Edits to a minibinder against a Bacteroidales cytosine methyltransferase

The binder covers a surface of this cytosine methyltransferase that runs from a loop and helix near the N-terminus across a neighbouring sheet. One part offers exposed backbone and nonpolar or aromatic side chains, while the other is rich in arginine and lysine. All structures here are computed, and each outcome reflects a predicted score for the interface rather than a measurement.

Target sequence: MEKDVTEWFETASIDRYDLLKEYAKENRQHMTAAEKTLWTLLRQTVYGFKFRRQHPINDFIADFICLEAKLIIEVDGAYHSEPQQQKNDQVRTDILSDMGYKVIRFTNEEALSNPKAVLRTIKEELYYK

Starting binder, 63 residues: MLEVKTIKVEDDDPDDVFYAVFVTRPDGIPVQVGDLDDGKLTLPGPTPYDKDEVKRLAIELVQ

Co-folded model of the target and the binder:
């Protein structure tokens, strides 16, 4: 029956969402320099797409997300090169991909040193939408 | 018969304020089905619910 939901695995319940919301609020208050730089570029509408920062999705918090384009942008620090962190990143990407999202990642260095190239990559992802 | 709930998500930037929209499953648990921002409902993932009905109900709650 169309009203029977048989598969709810990664959708946040209201109680879980409240927890994610508080984590996201904390993250917004403590954004890195790379995140702030990228947010300055993204908060302006890009091709008519609205981005949000530190946004709950599924059981995760995306650094930046455009819900309409199903595009997630993550800005990773140098310590994200750790093998366990890389494995966790792939699991996250696989889950979000099953939901229809594309995840693109930039290093802190890319965002700080070459924000125009980062924005160009993002615009290319949005252009084919 | 849809039971819809909203949570207002505050931000220090008023342009980033939105409402998280929940529908109560038959088992009584409200689960997120979308975000309402400036009258537009955007779903973060798949949902079995009627998007137009959820949007209509959510807008009534926040007005």

Below, target residues are labelled as such, and all others belong to the binder. At the start, K5, I7, V9, A20 and F22 lie over the patch formed by target I14, Y17 and K21. In the third strand, P30 and Q32 pair backbone to backbone with target I14 and A12. F18 rests against target R52 and H55, and D11, D13, D35 and D37 form salt bridges with the basic region. A script chooses the edits. Each mutant is made from, and compared with, the parent sequence, meaning the best design so far.

Mutant 1. L43F scores above the parent sequence. L43, in a loop, only grazes target Y101, and the phenylalanine has no consistent partner on the target, so the contacts do not explain the gain. The larger hydrophobic side chain may help settle the binder's own loop. L43F is carried forward.

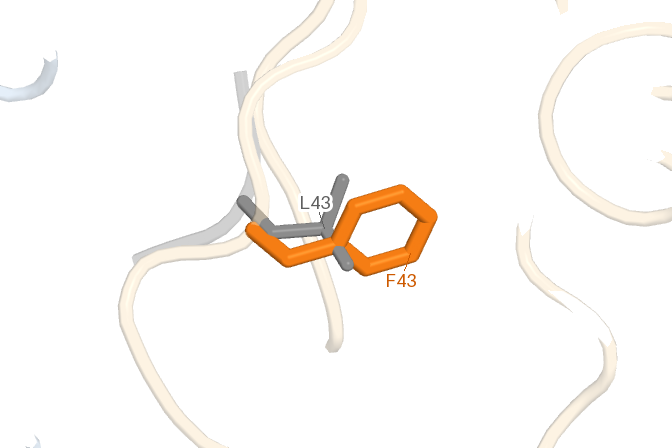
L43F, with the old side chain gray and the new one orange; target residues, blue in the close-ups, are too distant to be drawn here. These views use one predicted model apiece and draw its polar contacts as dashes; a bond that most other predictions lack is treated as absent in the text.

Mutant 2. P14D is predicted to be deleterious. The loop proline has no lasting contact with the target, whereas the aspartate forms a salt bridge with target R43. D13 also gains a bridge to target R53 and Q32 a backbone hydrogen bond to target T11, but D11 loses its bridge to target R28. Proline restricts the backbone, and its hold on the shape of this acidic loop may be worth more than an added charge pair. The edit is dropped.

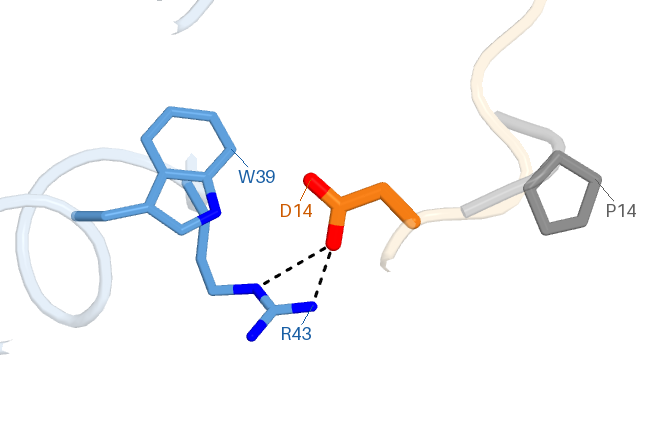
P14D near target W39 and R43, with the old binder laid onto the new pose.

Mutant 3. With F18L, the modelled interface deteriorates. The phenylalanine on the second strand lies against both target R52 and H55, while leucine reaches only the arginine. The acidic loop trades its bridges to target R28 and R43 for new ones to target R52 and R53, and V9 leaves target K21. A flat ring probably fits beside the histidine better than a branched aliphatic group does. F18 stays.

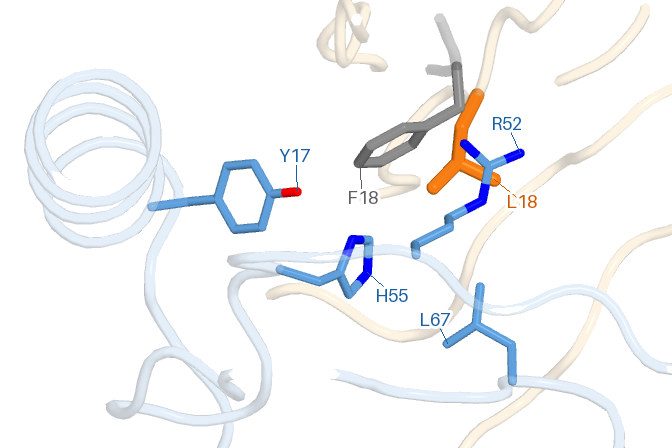
F18L with target Y17, R52, H55 and L67.

Mutant 4. V9I and P14D together score below the parent sequence. Isoleucine covers target Y17 and K21 as valine does, and D14, like the proline, has no regular partner. D13 gains a hydrogen bond to target W39 and D16 a bridge to target R52, while the links from D11 to target R28 and from P44 to target Y101 disappear. Since P14D is unfavorable alone, it may account for the decline, leaving the effect of V9I unknown. Neither edit is kept.

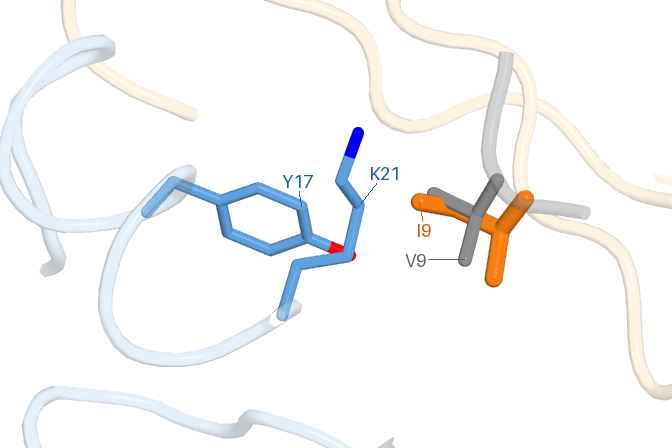
V9I beside target Y17 and K21.

Mutant 5. R25E is predicted to be strongly deleterious. The arginine, on the second strand, lies along target E10 and forms a salt bridge with it. Glutamate loses both interactions and finds no replacement, although P44 now leans on target Y101. The likely cause is the charge reversal, which turns attraction to an acidic side chain into repulsion. R25 is retained.

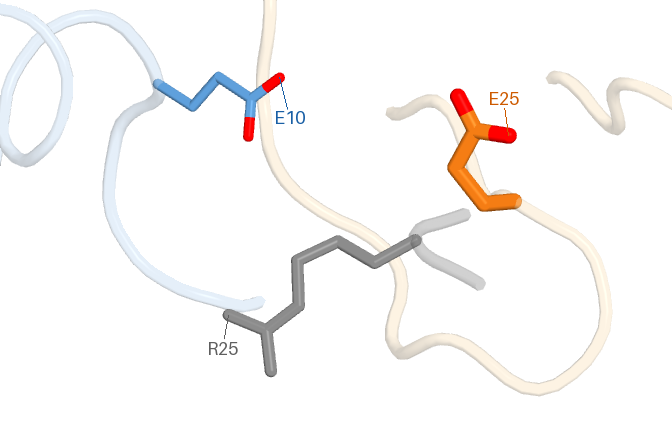
R25E and target E10.

Mutant 6. R56E is predicted to be neutral. The position is on the binder's helix, where neither arginine nor glutamate keeps contact with the target. The same charge reversal as in mutant 5 thus seems to matter little when no target charge is engaged. The parent sequence is unchanged.

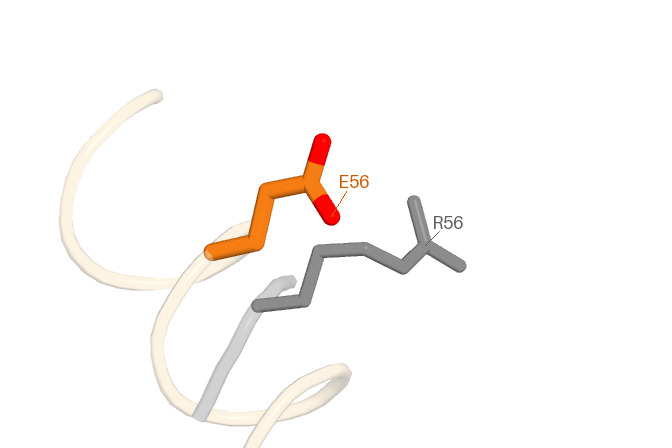
R56E, with no target residue near enough to be drawn.

Mutant 7. The modelled interface deteriorates with P30W and P44Y. W30 preserves the proline's backbone pairing and packing with target I14. Y44 lies against target F9 and L67 but gives up the backbone hydrogen bond to target Y101. Elsewhere, R25 and P26 meet target W8, and D35 bridges to target R52. The added packing may not make up for the altered loop, though the cost cannot be assigned to either edit. Both prolines stay.

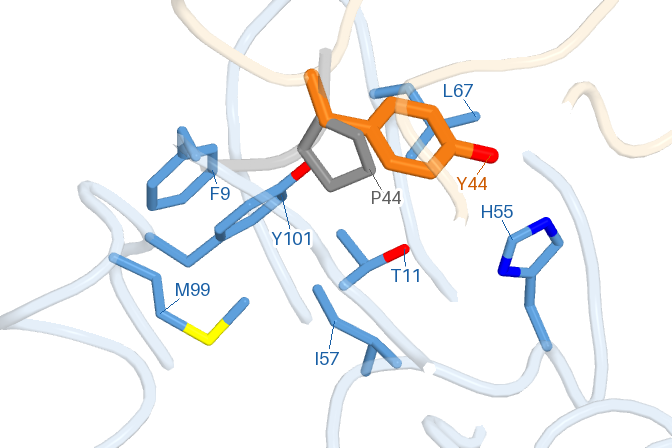
P44Y among target F9, T11, H55, I57, L67, M99 and Y101.

Mutant 8. F43D scores below the parent sequence. Unlike the phenylalanine in the current model, D43 makes a backbone hydrogen bond to target K70. I7, K8 and D12 also gain contacts, but D13 loses its bridge to target R43 and the adjacent P44 loses its bond to target Y101. Taken with L43F, this suggests that a large hydrophobic residue supports the loop in a way that a small charged one cannot. F43 remains.

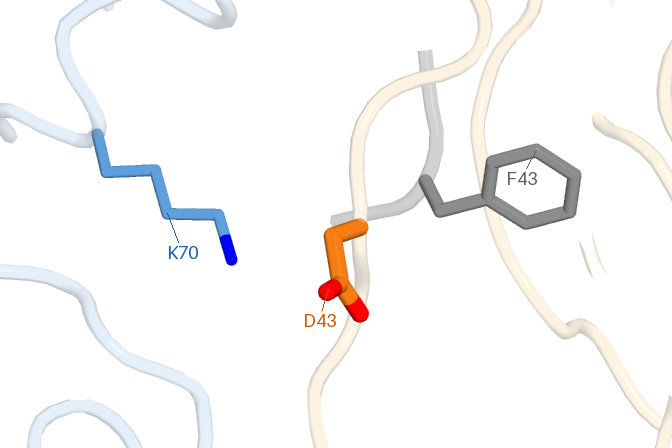
F43D next to target K70.

Mutant 9. F22I is predicted to be deleterious. From the second strand, the phenylalanine spans target I14 and Y17. Isoleucine touches only the first of these, and a new hydrogen bond from Q32 to target T11 does not compensate. The reach of the ring appears necessary to cover both halves of this nonpolar patch, and the edit is discarded.

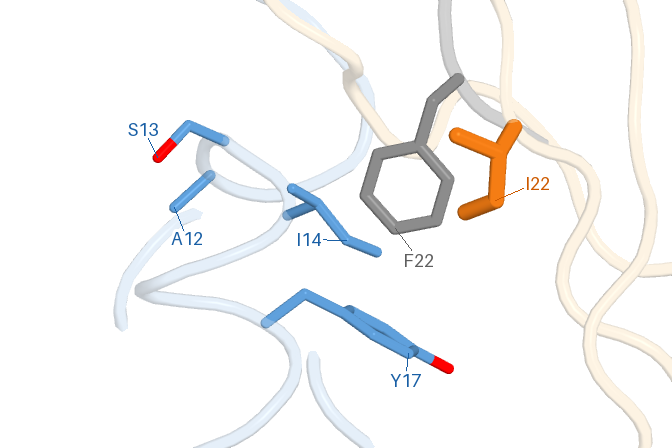
F22I with target A12, S13, I14 and Y17.

Mutant 10. Combining A20S with D37S gives a mutant that scores below the parent sequence. S20 still sits against target Y17, but brings a hydroxyl into a largely nonpolar contact. S37 only brushes target R52, where aspartate forms salt bridges with both target K50 and R52. The lost charge pairing is the most visible explanation, although the two edits are not separated. Neither is carried forward.

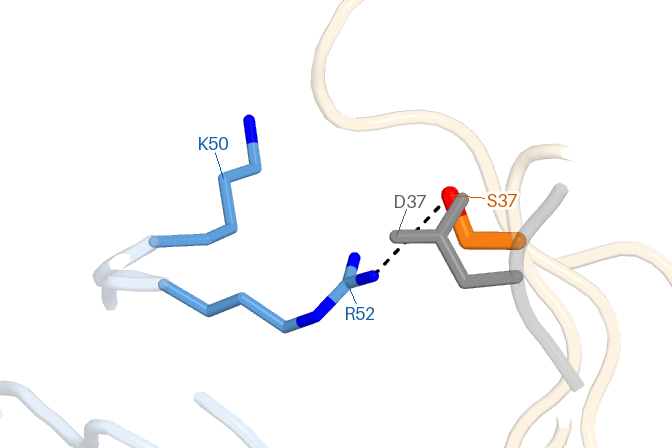
D37S facing target K50 and R52.

Mutant 11. With D35H, the modelled interface deteriorates. The aspartate on the third strand hydrogen-bonds to target H55 and lies against target L67. Histidine leaves both to pack and hydrogen-bond with target E10, and P44 loses its bond to target Y101. This position may be better served by a side chain that stays against target L67. The parent sequence keeps D35.

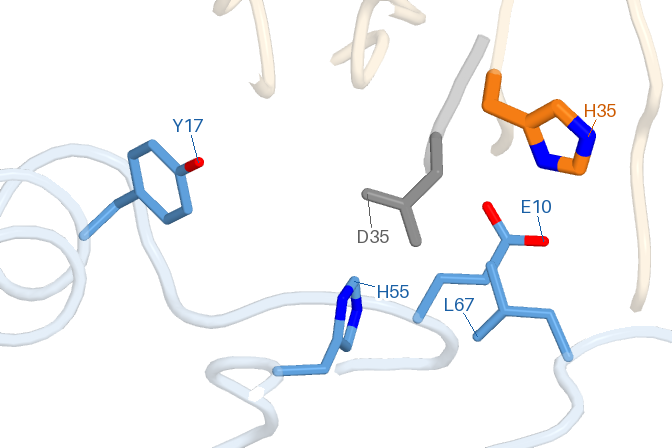
D35H with target E10, Y17, H55 and L67.

Mutant 12. K8R with F18D scores far below the parent sequence. Before the edits, K8 is at the edge of contact with target K21, and F18 covers target R52 and H55. The mutant cannot be placed reliably on the target, so its contacts cannot be read. Loss of the ring is a plausible cause given F18L, but K8R is not tested alone. Both edits are dropped.

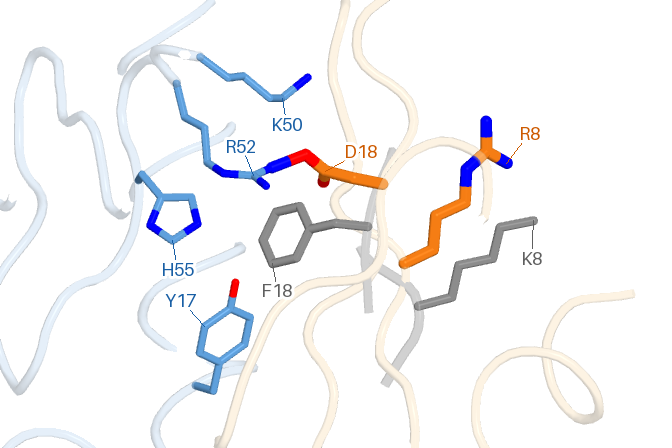
F18D and K8R, shown with target Y17, K50, R52 and H55.

Mutant 13. A20L and F22A are jointly predicted to be strongly deleterious. In the parent sequence these strand neighbours share target Y17, and F22 also covers target I14. The mutant has no dependable bound arrangement. Leucine may crowd a space suited to alanine, removing the ring may leave a gap, or both may happen. The pair is discarded.

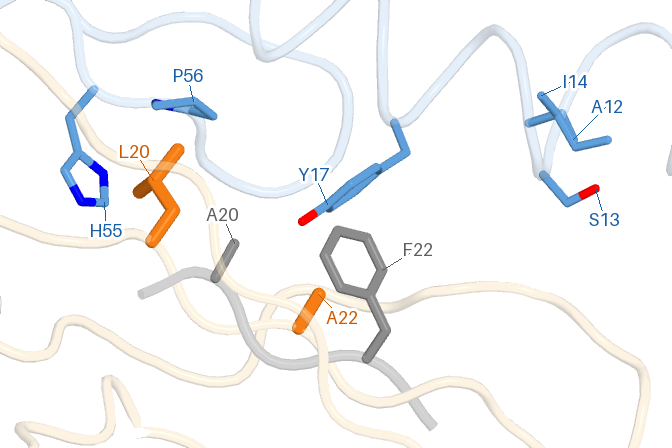
F22A and A20L with target A12, S13, I14, Y17, H55 and P56.

Mutant 14. With E10W and A20Y, the modelled interface deteriorates sharply. The binder's E10 only skims target R28, while A20 sits directly against target Y17. The mutant's position on the target is too uncertain to assign contacts. Every mutant that enlarges A20 fares worse, suggesting limited room there, but each also carries a second edit. The parent sequence stands.

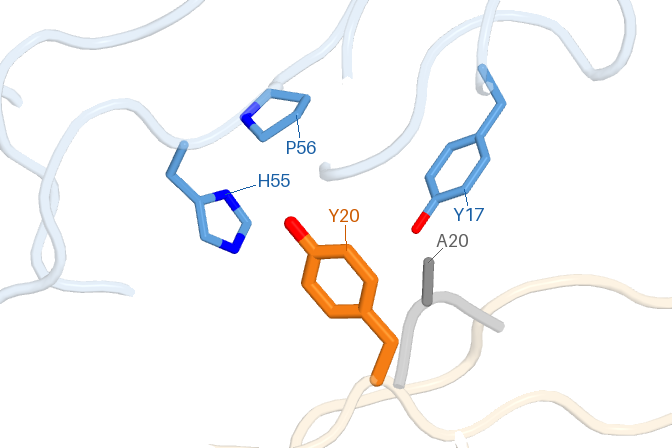
A20Y beside target Y17, H55 and P56.

Mutant 15. Q32L and D35L are jointly predicted to be beneficial. L32 keeps the backbone hydrogen bonds to target T11 and A12 and the packing against target Y17. L35 gives up the hydrogen bond to target H55 but, unlike histidine, stays on target L67. D13 replaces D11 as a partner of target R53, and D16 settles against target R28, while V9 and F18 lose touch with target K21 and R52, respectively. Leucines probably suit these nonpolar neighbours because they cost less to remove from water than polar groups do. Neither edit can be credited alone, and both enter the parent sequence.

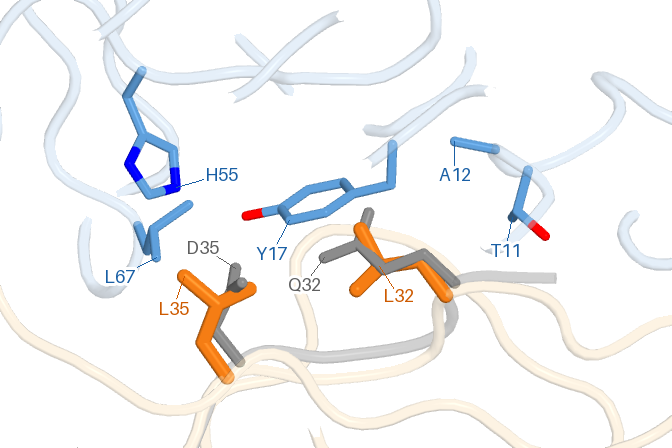
Q32L and D35L with target T11, A12, Y17, H55 and L67.

Mutant 16. With F18Y, the modelled interface improves. In this parent sequence the phenylalanine rests only on target H55. Tyrosine keeps that contact and adds both packing and a hydrogen bond with target Y17. It appears to preserve the aromatic shape that leucine and aspartate lack while bringing a hydroxyl within reach of a partner. F18Y is carried forward.

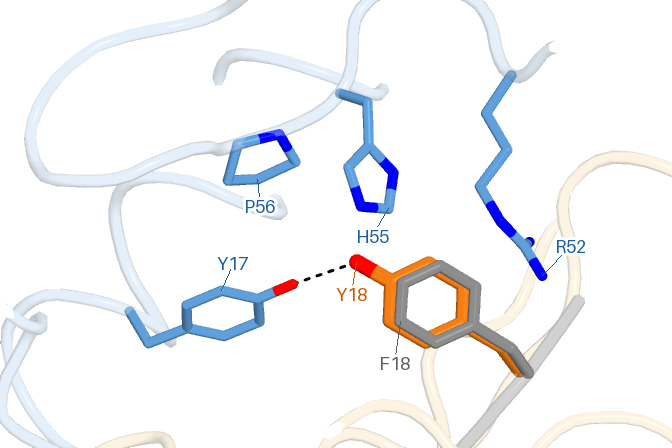
F18Y among target Y17, R52, H55 and P56.

Mutant 17. P14D, made on the updated parent sequence, scores far below it. The proline again has no persistent target contact, and the aspartate only grazes target W39, R43 and R53. D13 loses its bridge to target R43, and D16 leaves target R28 for target K50 and R52, while D11 picks up target R53. All three mutants containing P14D lose a bridge to target R28, which supports the idea that proline positions the neighbouring acids. P14 stays.

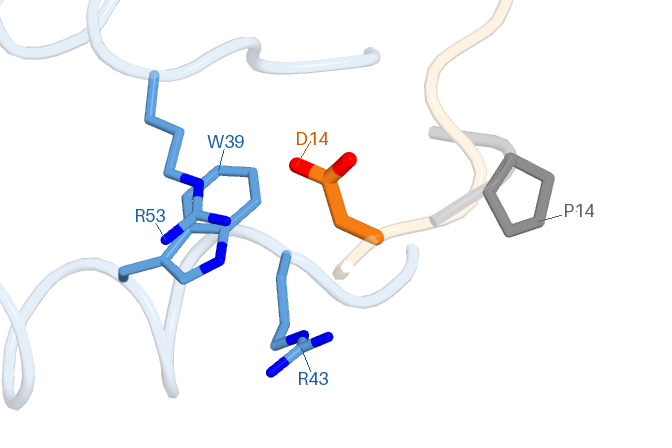
P14D near target W39, R43 and R53, with the old binder laid onto the new pose.

The best design overall is mutant 16, which carries F18Y, Q32L, D35L and L43F. It scores far above the starting binder, and its interface is predicted with confidence.

Final sequence: MLEVKTIKVEDDDPDDVYYAVFVTRPDGIPVLVGLLDDGKLTFPGPTPYDKDEVKRLAIELVQ

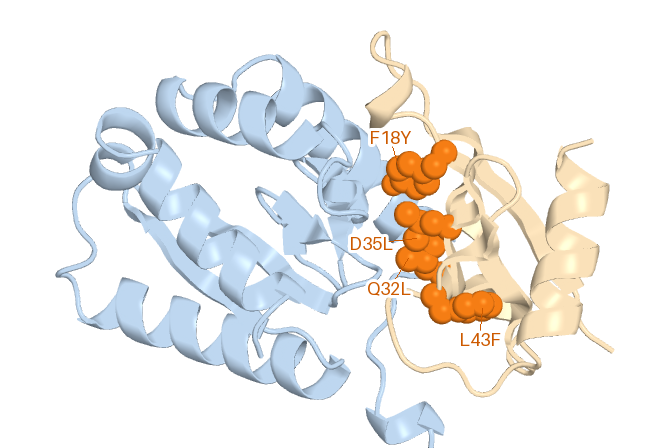
The whole final complex, with the target pale blue, the binder pale orange and the side chains that differ from the start as orange spheres.

The predictions favor a binder that lays a largely nonpolar sheet over target I14 and Y17, with positions 30 and 32 pairing to the backbone of target I14 and A12. I7 and V9 extend this cover to target K21. Position 22 does better with a ring that spans the patch, and position 20 probably needs to stay small. Tyrosine is the best residue tried at 18, where it reaches both target Y17 and H55. Leucines at 32 and 35, against target Y17 and L67, are favored as a pair. Phenylalanine is preferred at 43, perhaps for supporting the loop whose backbone meets target K70 and Y101.

Around this core, the predictions favor charges matched to their local partners. D11, D13, D15 and D16 engage target R28, R43 and R53, D37 pairs with target R52, and position 25 prefers arginine opposite target E10. They argue against an acid at 25, aspartate in place of P14, histidine at 35 and removal of the rings at 18, 22 or 43. With less certainty, since the edits come in pairs, they also disfavor enlarging A20, neutralizing D37, and placing bulky aromatics at both 30 and 44. In these models, a new contact is often a poor trade when it displaces established ones.